Engineer: The target is a bacterial DNA-binding protein: MVDKLIKRKEAAEMLGISLDTLDHARMEGLITYVQYVENGCVYFTEVGLQEYIARSTHRARPKDNNPTFRKKRTARSEIRHR

The starting nanobody, numbered sequentially along its chain, is: QVQLVESGGGVVQPGRSLRLSCAASGSTSSIKFMGWYRQAPGKQRELVASIFILFDRTNYADSVKGRFTISRDNSKNTMYLQMNSLKPEDTAVYYCYARSVTRDYYGRDVPENYWGQGTQVTVSS

The two are predicted to dock like this:
Amino acid sequence: MVDKLIKRKEAAEMLGISLDTLDHARMEGLITYVQYVENGCVYFTEVGLQEYIARSTHRARPKDNNPTFRKKRTARSEIRHR
Amino acid sequence: QVQLVESGGGVVQPGRSLRLSCAASGSTSSIKFMGWYRQAPGKQRELVASIFILFDRTNYADSVKGRFTISRDNSKNTMYLQMNSLKPEDTAVYYCYARSVTRDYYGRDVPENYWGQGTQVTVSS
């Protein structure tokens, strides 16, 4: 089942945060996103937004001093979005 | 501040239904996301069902899809979880959760998390 892609502005509105806050979360690997081309449009999924919120409700506890793995998602079938 | 109060938990047999309620009070206009988490003994707390207030977009954990339904009554600031076809693995303490976001003087986002006290749901034969 494929999640609907959410434009950057809509994602910020759904979370109730500024675009700047959303961009920082993306750049820090705190939120799953989709970007087809470098420096192109960024998209999100509802599940990705849900996971972002879930992370903010639980403080990560490193179990073995391992770094937290971050997710970065690029949809391979999409063309550059303006 | 936001206060959340759950109700509706109990002990039921497998296959039965329960409806949980979560009444929100206080500064509820800044709430952006609400949901139900649950925590079974020896397990991590998990998100069961959620709703993004803007557009009323709902999401469910795979383990409850088709059995549980989240809904909201704006006039009462109350969120519900209808739990049908209950199974023993649904046994847990269920927590109401709300996330609000406000802005400080400098325009920075200030998110806050609110939790209810939890209500026990026990499904046993």
């Amino acid at each position: 089942m494929v999640d609907k892609l959410i434009k950057r502005k809509e994602a910020a509105e759904m979370l109730g945060i500024s675009l700047d806050t959303l961009d920082h979360a993306r750049m820090e690997g705190l939120i799953t996103y989709v970007q087809y081309v470098e420096n192109g449009c960024v998209y999100f999924t509802e599940v990705g937004l849900q996971e972002y919120i879930a992370r903010s409700t639980h403080r990560a506890r490193p179990k073995d001093n391992n770094p937290t793995f971050r997710k970065k998602r690029t949809a391979r079938s999409e063309i550059r979005h303006r | 501040q936001v206060q959340l109060v759950e109700s509706g938990g109990g002990v039921v047999q497998p296959g039965r239904s329960l409806r949980l309620s979560c009444a929100a009070s206080g500064s509820t206009s800044s709430i952006k996301f609400m949901g139900w988490y649950r925590q079974a003994p020896g397990k991590q707390r998990e998100l069961v069902a959620s709703i993004f207030i803007l557009f009323d977009r709902t999401n469910y954990a795979d383990s409850v899809k088709g059995r549980f339904t989240i809904s909201r009554d704006n006039s009462k600031n109350t969120m519900y979880l209808q739990m049908n076809s209950l199974k023993p693995e649904d046994t847990a303490v269920y927590y109401c959760y709300a996330r609000s976001v406000t802005r400080d003087y400098y325009g920075r986002d200030v998110p806050e998390n609110y939790w209810g006290q939890g209500t026990q749901v026990t499904v046993s034969s």

Analyst: Every structure and binding outcome here is a prediction from a modelled interface, not a measurement.

Engineer: Is the L54Y+R103L variant a tighter or looser binder than the starting design?

Analyst: Looser, by prediction, so the start remains the incumbent, our best so far. In CDR2, Y54 keeps leucine's packing on target E13 and M14 and adds a hydrogen bond to E13. In CDR3, L103 gives up arginine's faint contact with target G16, I17 and S18. These contacts don't explain the drop.

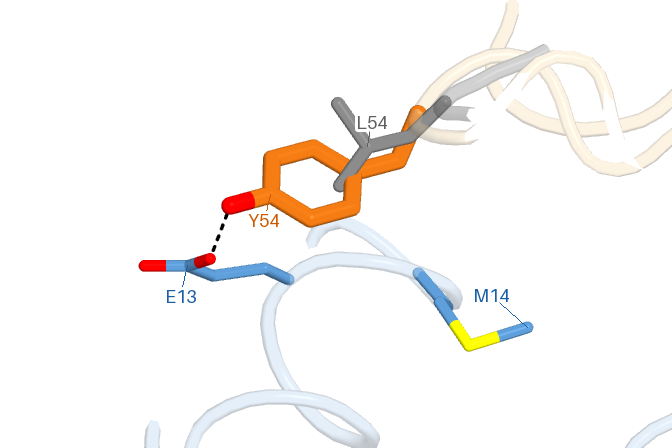
L54Y beside target E13 and M14, with the old side chain gray, the new one orange and target residues blue. Throughout, dashed lines are the polar contacts of just the one model drawn; the description keeps to bonds found in a majority of the models.

Engineer: How does K32H+N113Q stack up against the incumbent?

Analyst: Far behind in predicted binding, with no reliable docking arrangement. In the incumbent, CDR1's K32 lies against target L15 and G16, while CDR3's N113 touches target T57 and hydrogen-bonds to the S56 backbone. Either swap could be responsible.

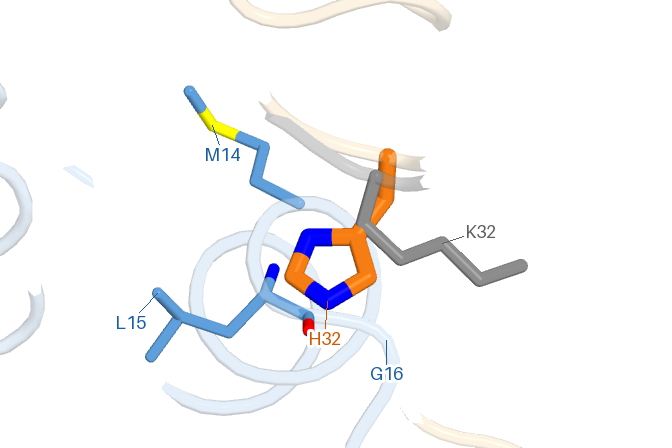
K32H overlaid on the earlier pose, near target M14, L15 and G16.

Engineer: Does L54W improve affinity?

Analyst: No, predicted affinity drops. Tryptophan makes no lasting contact where leucine touched target E13 and M14, and binder F55 moves its packing from target E10 to E13. Extra bulk seems unhelpful here.

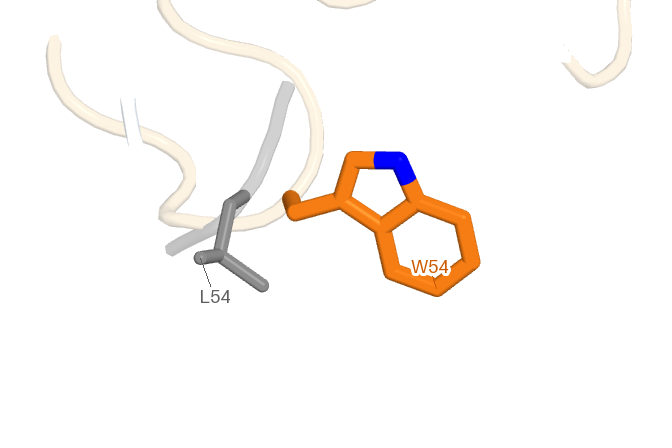
L54W, with the old binder overlaid on the new pose and no target residue close enough to draw.

Engineer: Characterise the effect of Y97M+P111M.

Analyst: Favourable: modelled binding improves, making this the incumbent. Both swaps are in CDR3. M97 only grazes target I53, where tyrosine packed on I53 and T57, but M111 reaches target I17, whereas proline had no stable contact. Binder N113 moves its backbone hydrogen bond from target S56 to I53, and binder L54 loses its packing. The new hydrophobic contact may help, though neither swap is isolated.

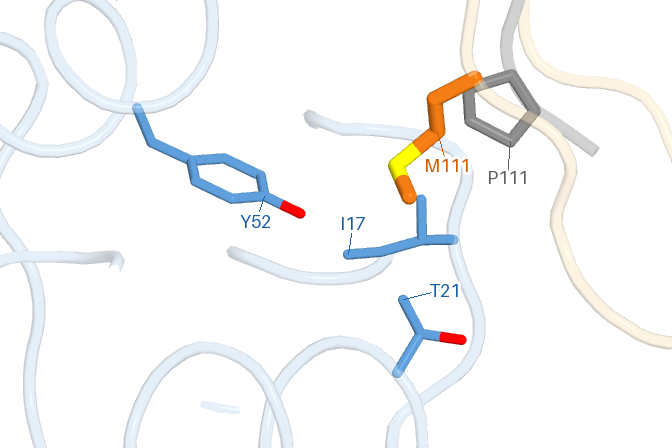
P111M with target I17, T21 and Y52.

Engineer: Is F33T tighter or looser?

Analyst: Predicted to be looser. This CDR1 position touches target I53 either way, but small, polar threonine probably covers that hydrophobic side chain less well than a phenyl ring.

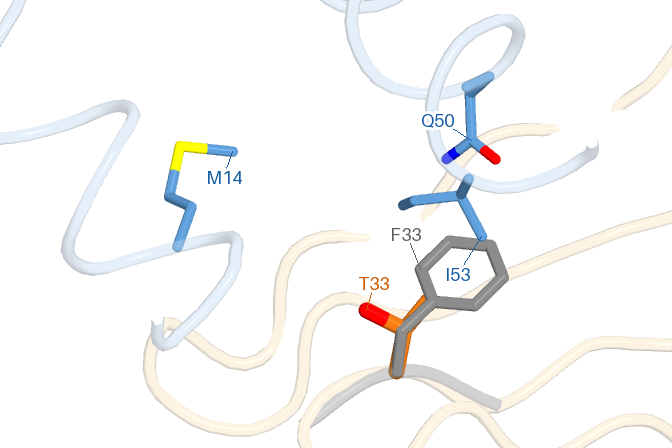
F33T with target M14, Q50 and I53.

Engineer: Where does K32N+V101W stand?

Analyst: Far behind in the predictions, without a dependable pose. Binder K32 rested on target G16, and CDR3's V101 on target I17. Tryptophan might crowd that loop, but asparagine's shorter reach could also matter.

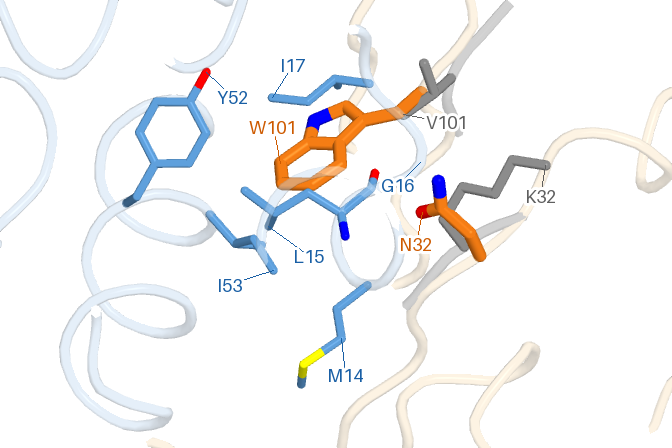
V101W and K32N overlaid on the earlier pose, near target L15, G16 and I17.

Engineer: Does affinity improve with F33P+F55L?

Analyst: No, computed affinity falls sharply and the placement becomes uncertain. Two binder rings disappear together, F33 from target I53 and CDR2's F55 from target E13 and M14. Proline may also strain CDR1.

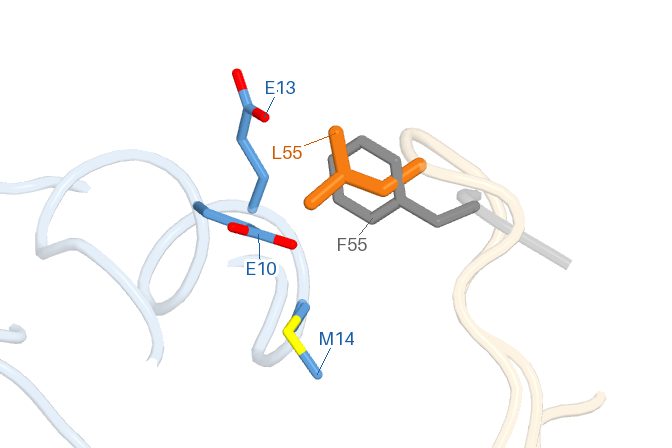
F55L with target E10, E13 and M14.

Engineer: What effect does K32L+F55P have?

Analyst: Strongly unfavourable in the model, which finds no convincing complex. The swaps replace the lysine against target G16 and the ring against target E13 and M14. Proline could distort CDR2, though its share is unknown.

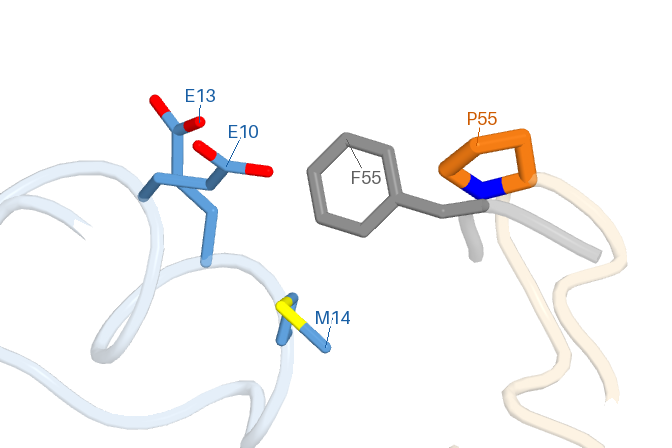
F55P overlaid on the earlier pose, near target E10, E13 and M14.

Engineer: Tighter or looser with S50R+D109S?

Analyst: Much looser by prediction, with no trustworthy pose. CDR2's S50 hydrogen-bonded to target Q50, and arginine may not fit there. CDR3's D109 packed on target I17 and T21 and hydrogen-bonded to T21 and to both the backbone and side chain of S18. Serine probably cannot reproduce that network.

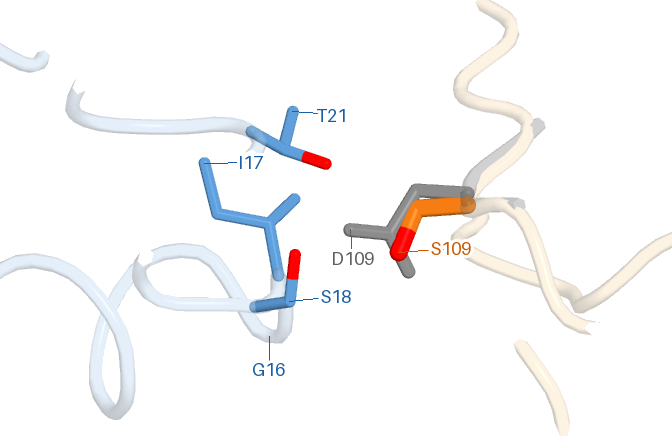
D109S overlaid on the earlier pose, near target I17, S18 and T21.

Engineer: How does R57S+D109P compare?

Analyst: Its predicted binding trails badly, and docking is unresolved. CDR2's R57 formed salt bridges with target E10 and E46 and packed on M14, though it sat near the like-charged target K4. Proline at binder 109 has no side-chain acceptor for target S18 and T21, which might be damaging enough alone.

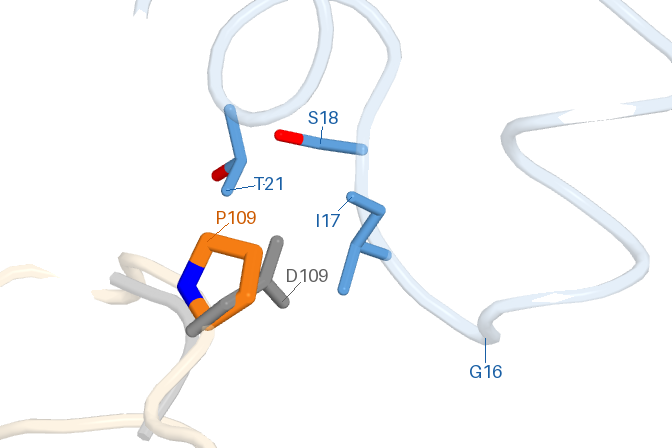
D109P overlaid on the earlier pose, near target I17, S18 and T21.

Engineer: Does F52I+N113Q raise affinity?

Analyst: No, expected affinity drops steeply, with no settled pose. CDR2's F52 spanned target M14, L49, Q50 and I53, a largely hydrophobic patch that isoleucine may underfill. Binder N113 hydrogen-bonded to target T57 and the I53 backbone, and glutamine may overshoot them.

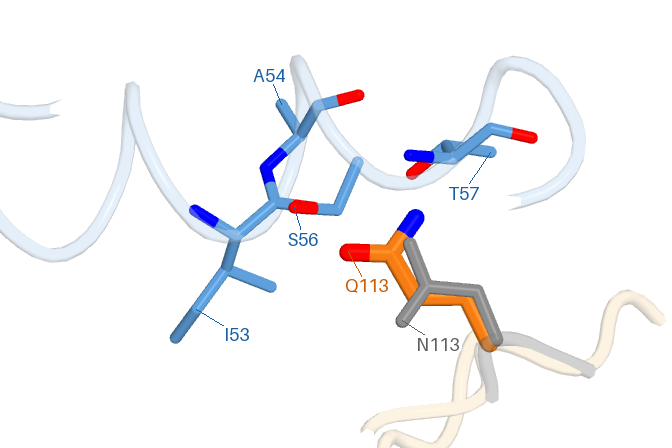
N113Q overlaid on the earlier pose, near target I53, S56 and T57.

Engineer: Characterise F55I+N113D.

Analyst: Very unfavourable for predicted binding, again without a clear pose. Isoleucine removes the ring over target E13 and M14. Aspartate matches asparagine's size but cannot donate a side-chain hydrogen bond to the target I53 backbone. Both losses are plausible causes.

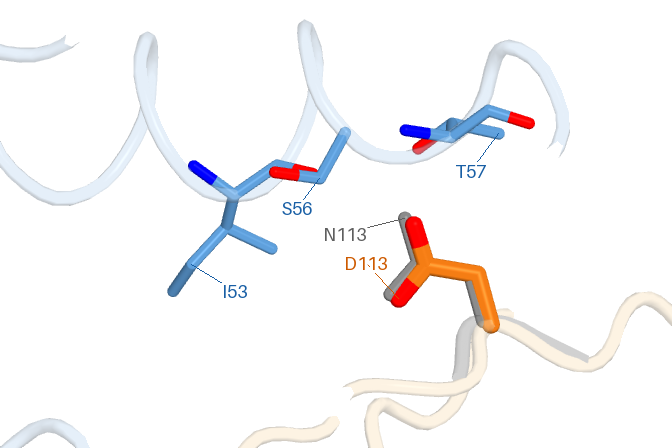
N113D overlaid on the earlier pose, near target I53, S56 and T57.

Engineer: Is R57Y+M97L tighter or looser?

Analyst: Looser in the model. Binder Y57 still packs on target M14 and E46, with a hydrogen bond to E46 replacing both salt bridges. Binder L97 skims target I53 much as methionine did. The contacts cannot tell us which swap costs more.

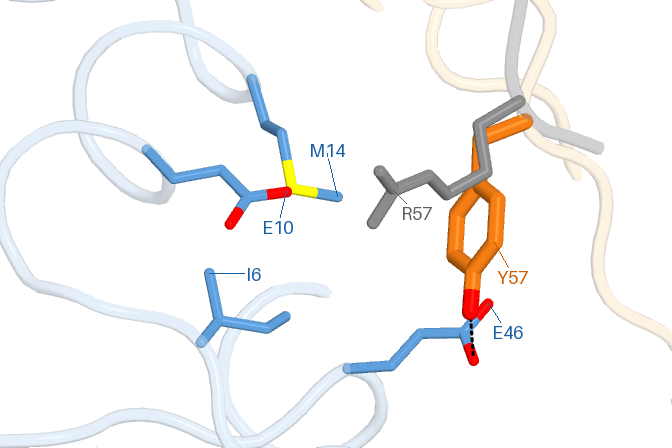
R57Y with target E10, M14 and E46.

Engineer: How does F55Y+R103K stack up?

Analyst: Ahead on predicted binding, so it becomes the incumbent. Binder Y55 keeps a ring on target M14, packs on E10 and hydrogen-bonds to E13, while binder L54 regains contact with E13. K103 only brushes target S18, like the arginine before it. Tyrosine is the likelier contributor, suiting a methionine flanked by glutamates, but it isn't tested alone.

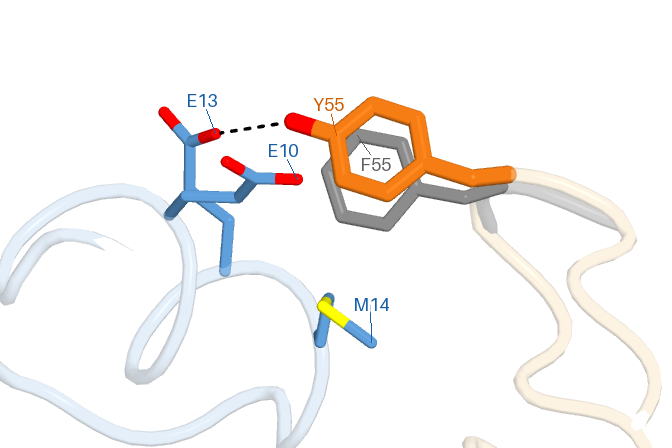
F55Y with target E10, E13 and M14.

Engineer: Does F52L improve affinity?

Analyst: No, modelled affinity falls a long way. Leucine keeps target M14 but loses L49, Q50 and I53. The binder shifts, with its K32 leaving target L15 and its L54 leaving target E13. This single swap suggests that the patch needs the ring's breadth as well as hydrophobicity.

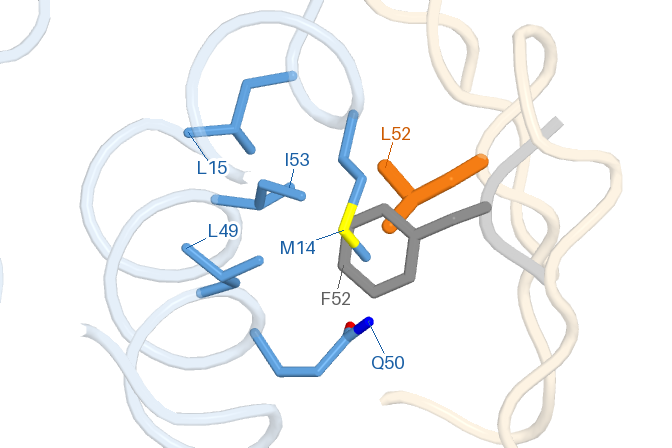
F52L with target M14, L49, Q50 and I53.

Engineer: What is the effect of R57T?

Analyst: Neutral: predicted binding is about the same, and the incumbent stays. Threonine hardly reaches target E46, both salt bridges vanish, and binder Y55 loses its hydrogen bond to target E13. The contacts don't explain this tolerance, though exposed salt bridges often contribute little because water competes for the charges.

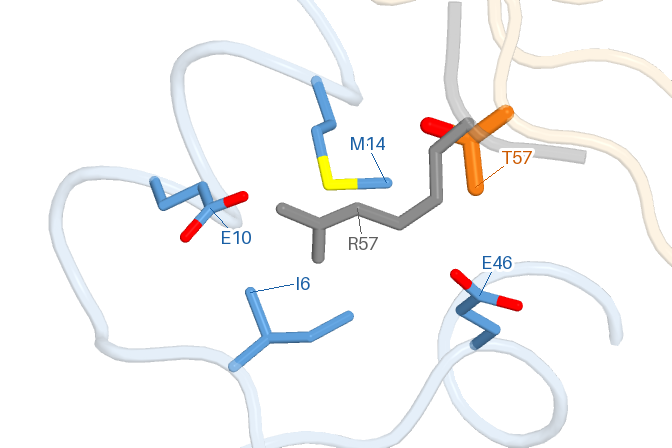
R57T with target E10, M14 and E46.

Engineer: Is K32V+D109Q a tighter or looser binder?

Analyst: Far looser by prediction, with no credible placement. Valine lacks the reach of the lysine lying on target L15 and G16. Glutamine is neutral and longer than aspartate, so it may miss the hydrogen-bond geometry at target S18 and T21.

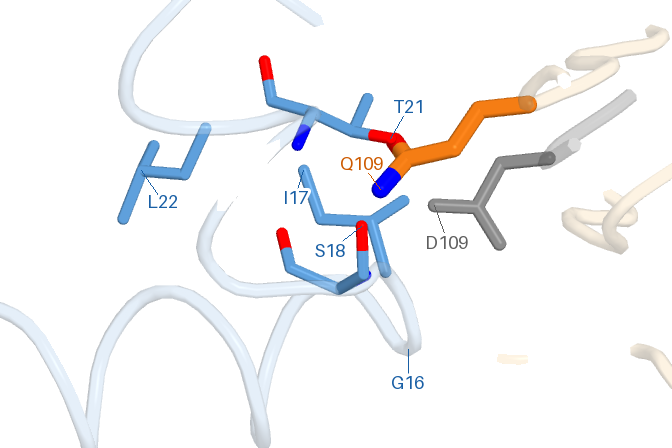
D109Q overlaid on the earlier pose, near target I17, S18 and T21.

Engineer: Where does F33S+N59D land?

Analyst: Behind in computed binding, with a shifted pose. Binder S33 scarcely meets target I53. CDR2's N59 hydrogen-bonded to target E46 and Q50, whereas aspartate loses those bonds and puts a negative charge beside E46. Thinner packing and repulsion may both contribute.

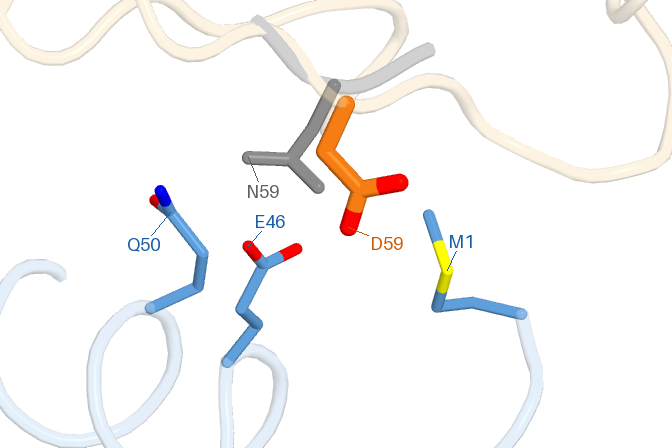
N59D with target M1, E46 and Q50.

Engineer: Does R99W improve affinity?

Analyst: Yes, predicted affinity improves, and it becomes the incumbent. CDR3's R99 packed on target I53 and hydrogen-bonded to its backbone and to S56. Tryptophan packs on target Y52, I53 and H58 and hydrogen-bonds to the L15 backbone. Binder M97, D109 and M111 gain contacts with target I53, R59 and H58 respectively, although binder S50 loses its bond to target Q50. The indole appears to suit this site by combining a broad face with a hydrogen-bond donor.

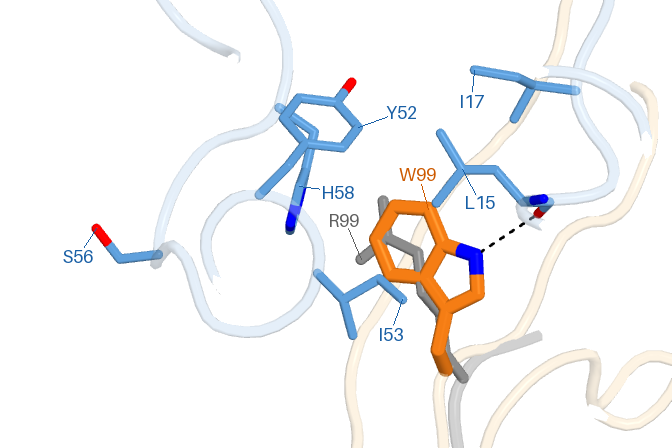
R99W with target L15, Y52, I53 and H58.

Engineer: Which design is best overall?

Analyst: The one carrying F55Y+Y97M+R99W+R103K+P111M, predicted to bind far better than the start, with a confidently modelled interface. Its sequence is: QVQLVESGGGVVQPGRSLRLSCAASGSTSSIKFMGWYRQAPGKQRELVASIFILYDRTNYADSVKGRFTISRDNSKNTMYLQMNSLKPEDTAVYYCMAWSVTKDYYGRDVMENYWGQGTQVTVSS

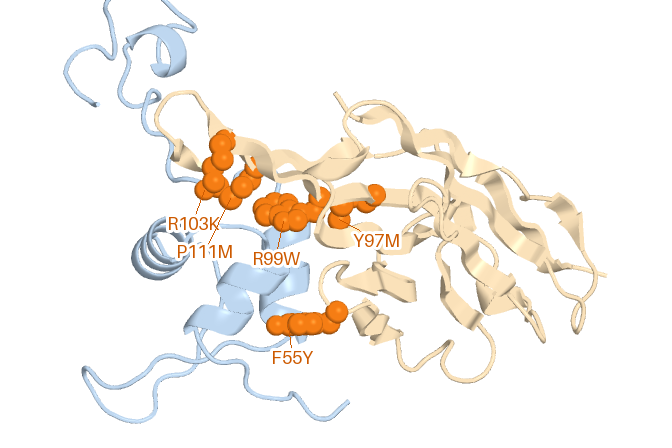
The final complex, with the target pale blue, the binder pale orange and side chains that differ from the start as orange spheres.

Engineer: What does this target want from a binder?

Analyst: The predictions favour aromatic cover for its hydrophobic surface: binder F52 across target M14, L49 and I53, F33 on I53, and W99 against Y52, I53 and H58. Single swaps support all three. Paired swaps suggest binder Y55 beside target E10, E13 and M14, and M111 on target I17.

Around that core, they favour keeping binder D109 as an acceptor for target S18 and T21, N113 as a donor to the target backbone, N59 as a neutral partner for target E46, and K32 along target L15 and G16. That evidence is less direct, because those positions only change in pairs. Binder 57 tolerates threonine, so its salt bridges look dispensable.

They disfavour smaller side chains at binder 33 and 52, bulky rings at 54 and, more tentatively, non-aromatic residues at 55 or a negative charge facing target E46.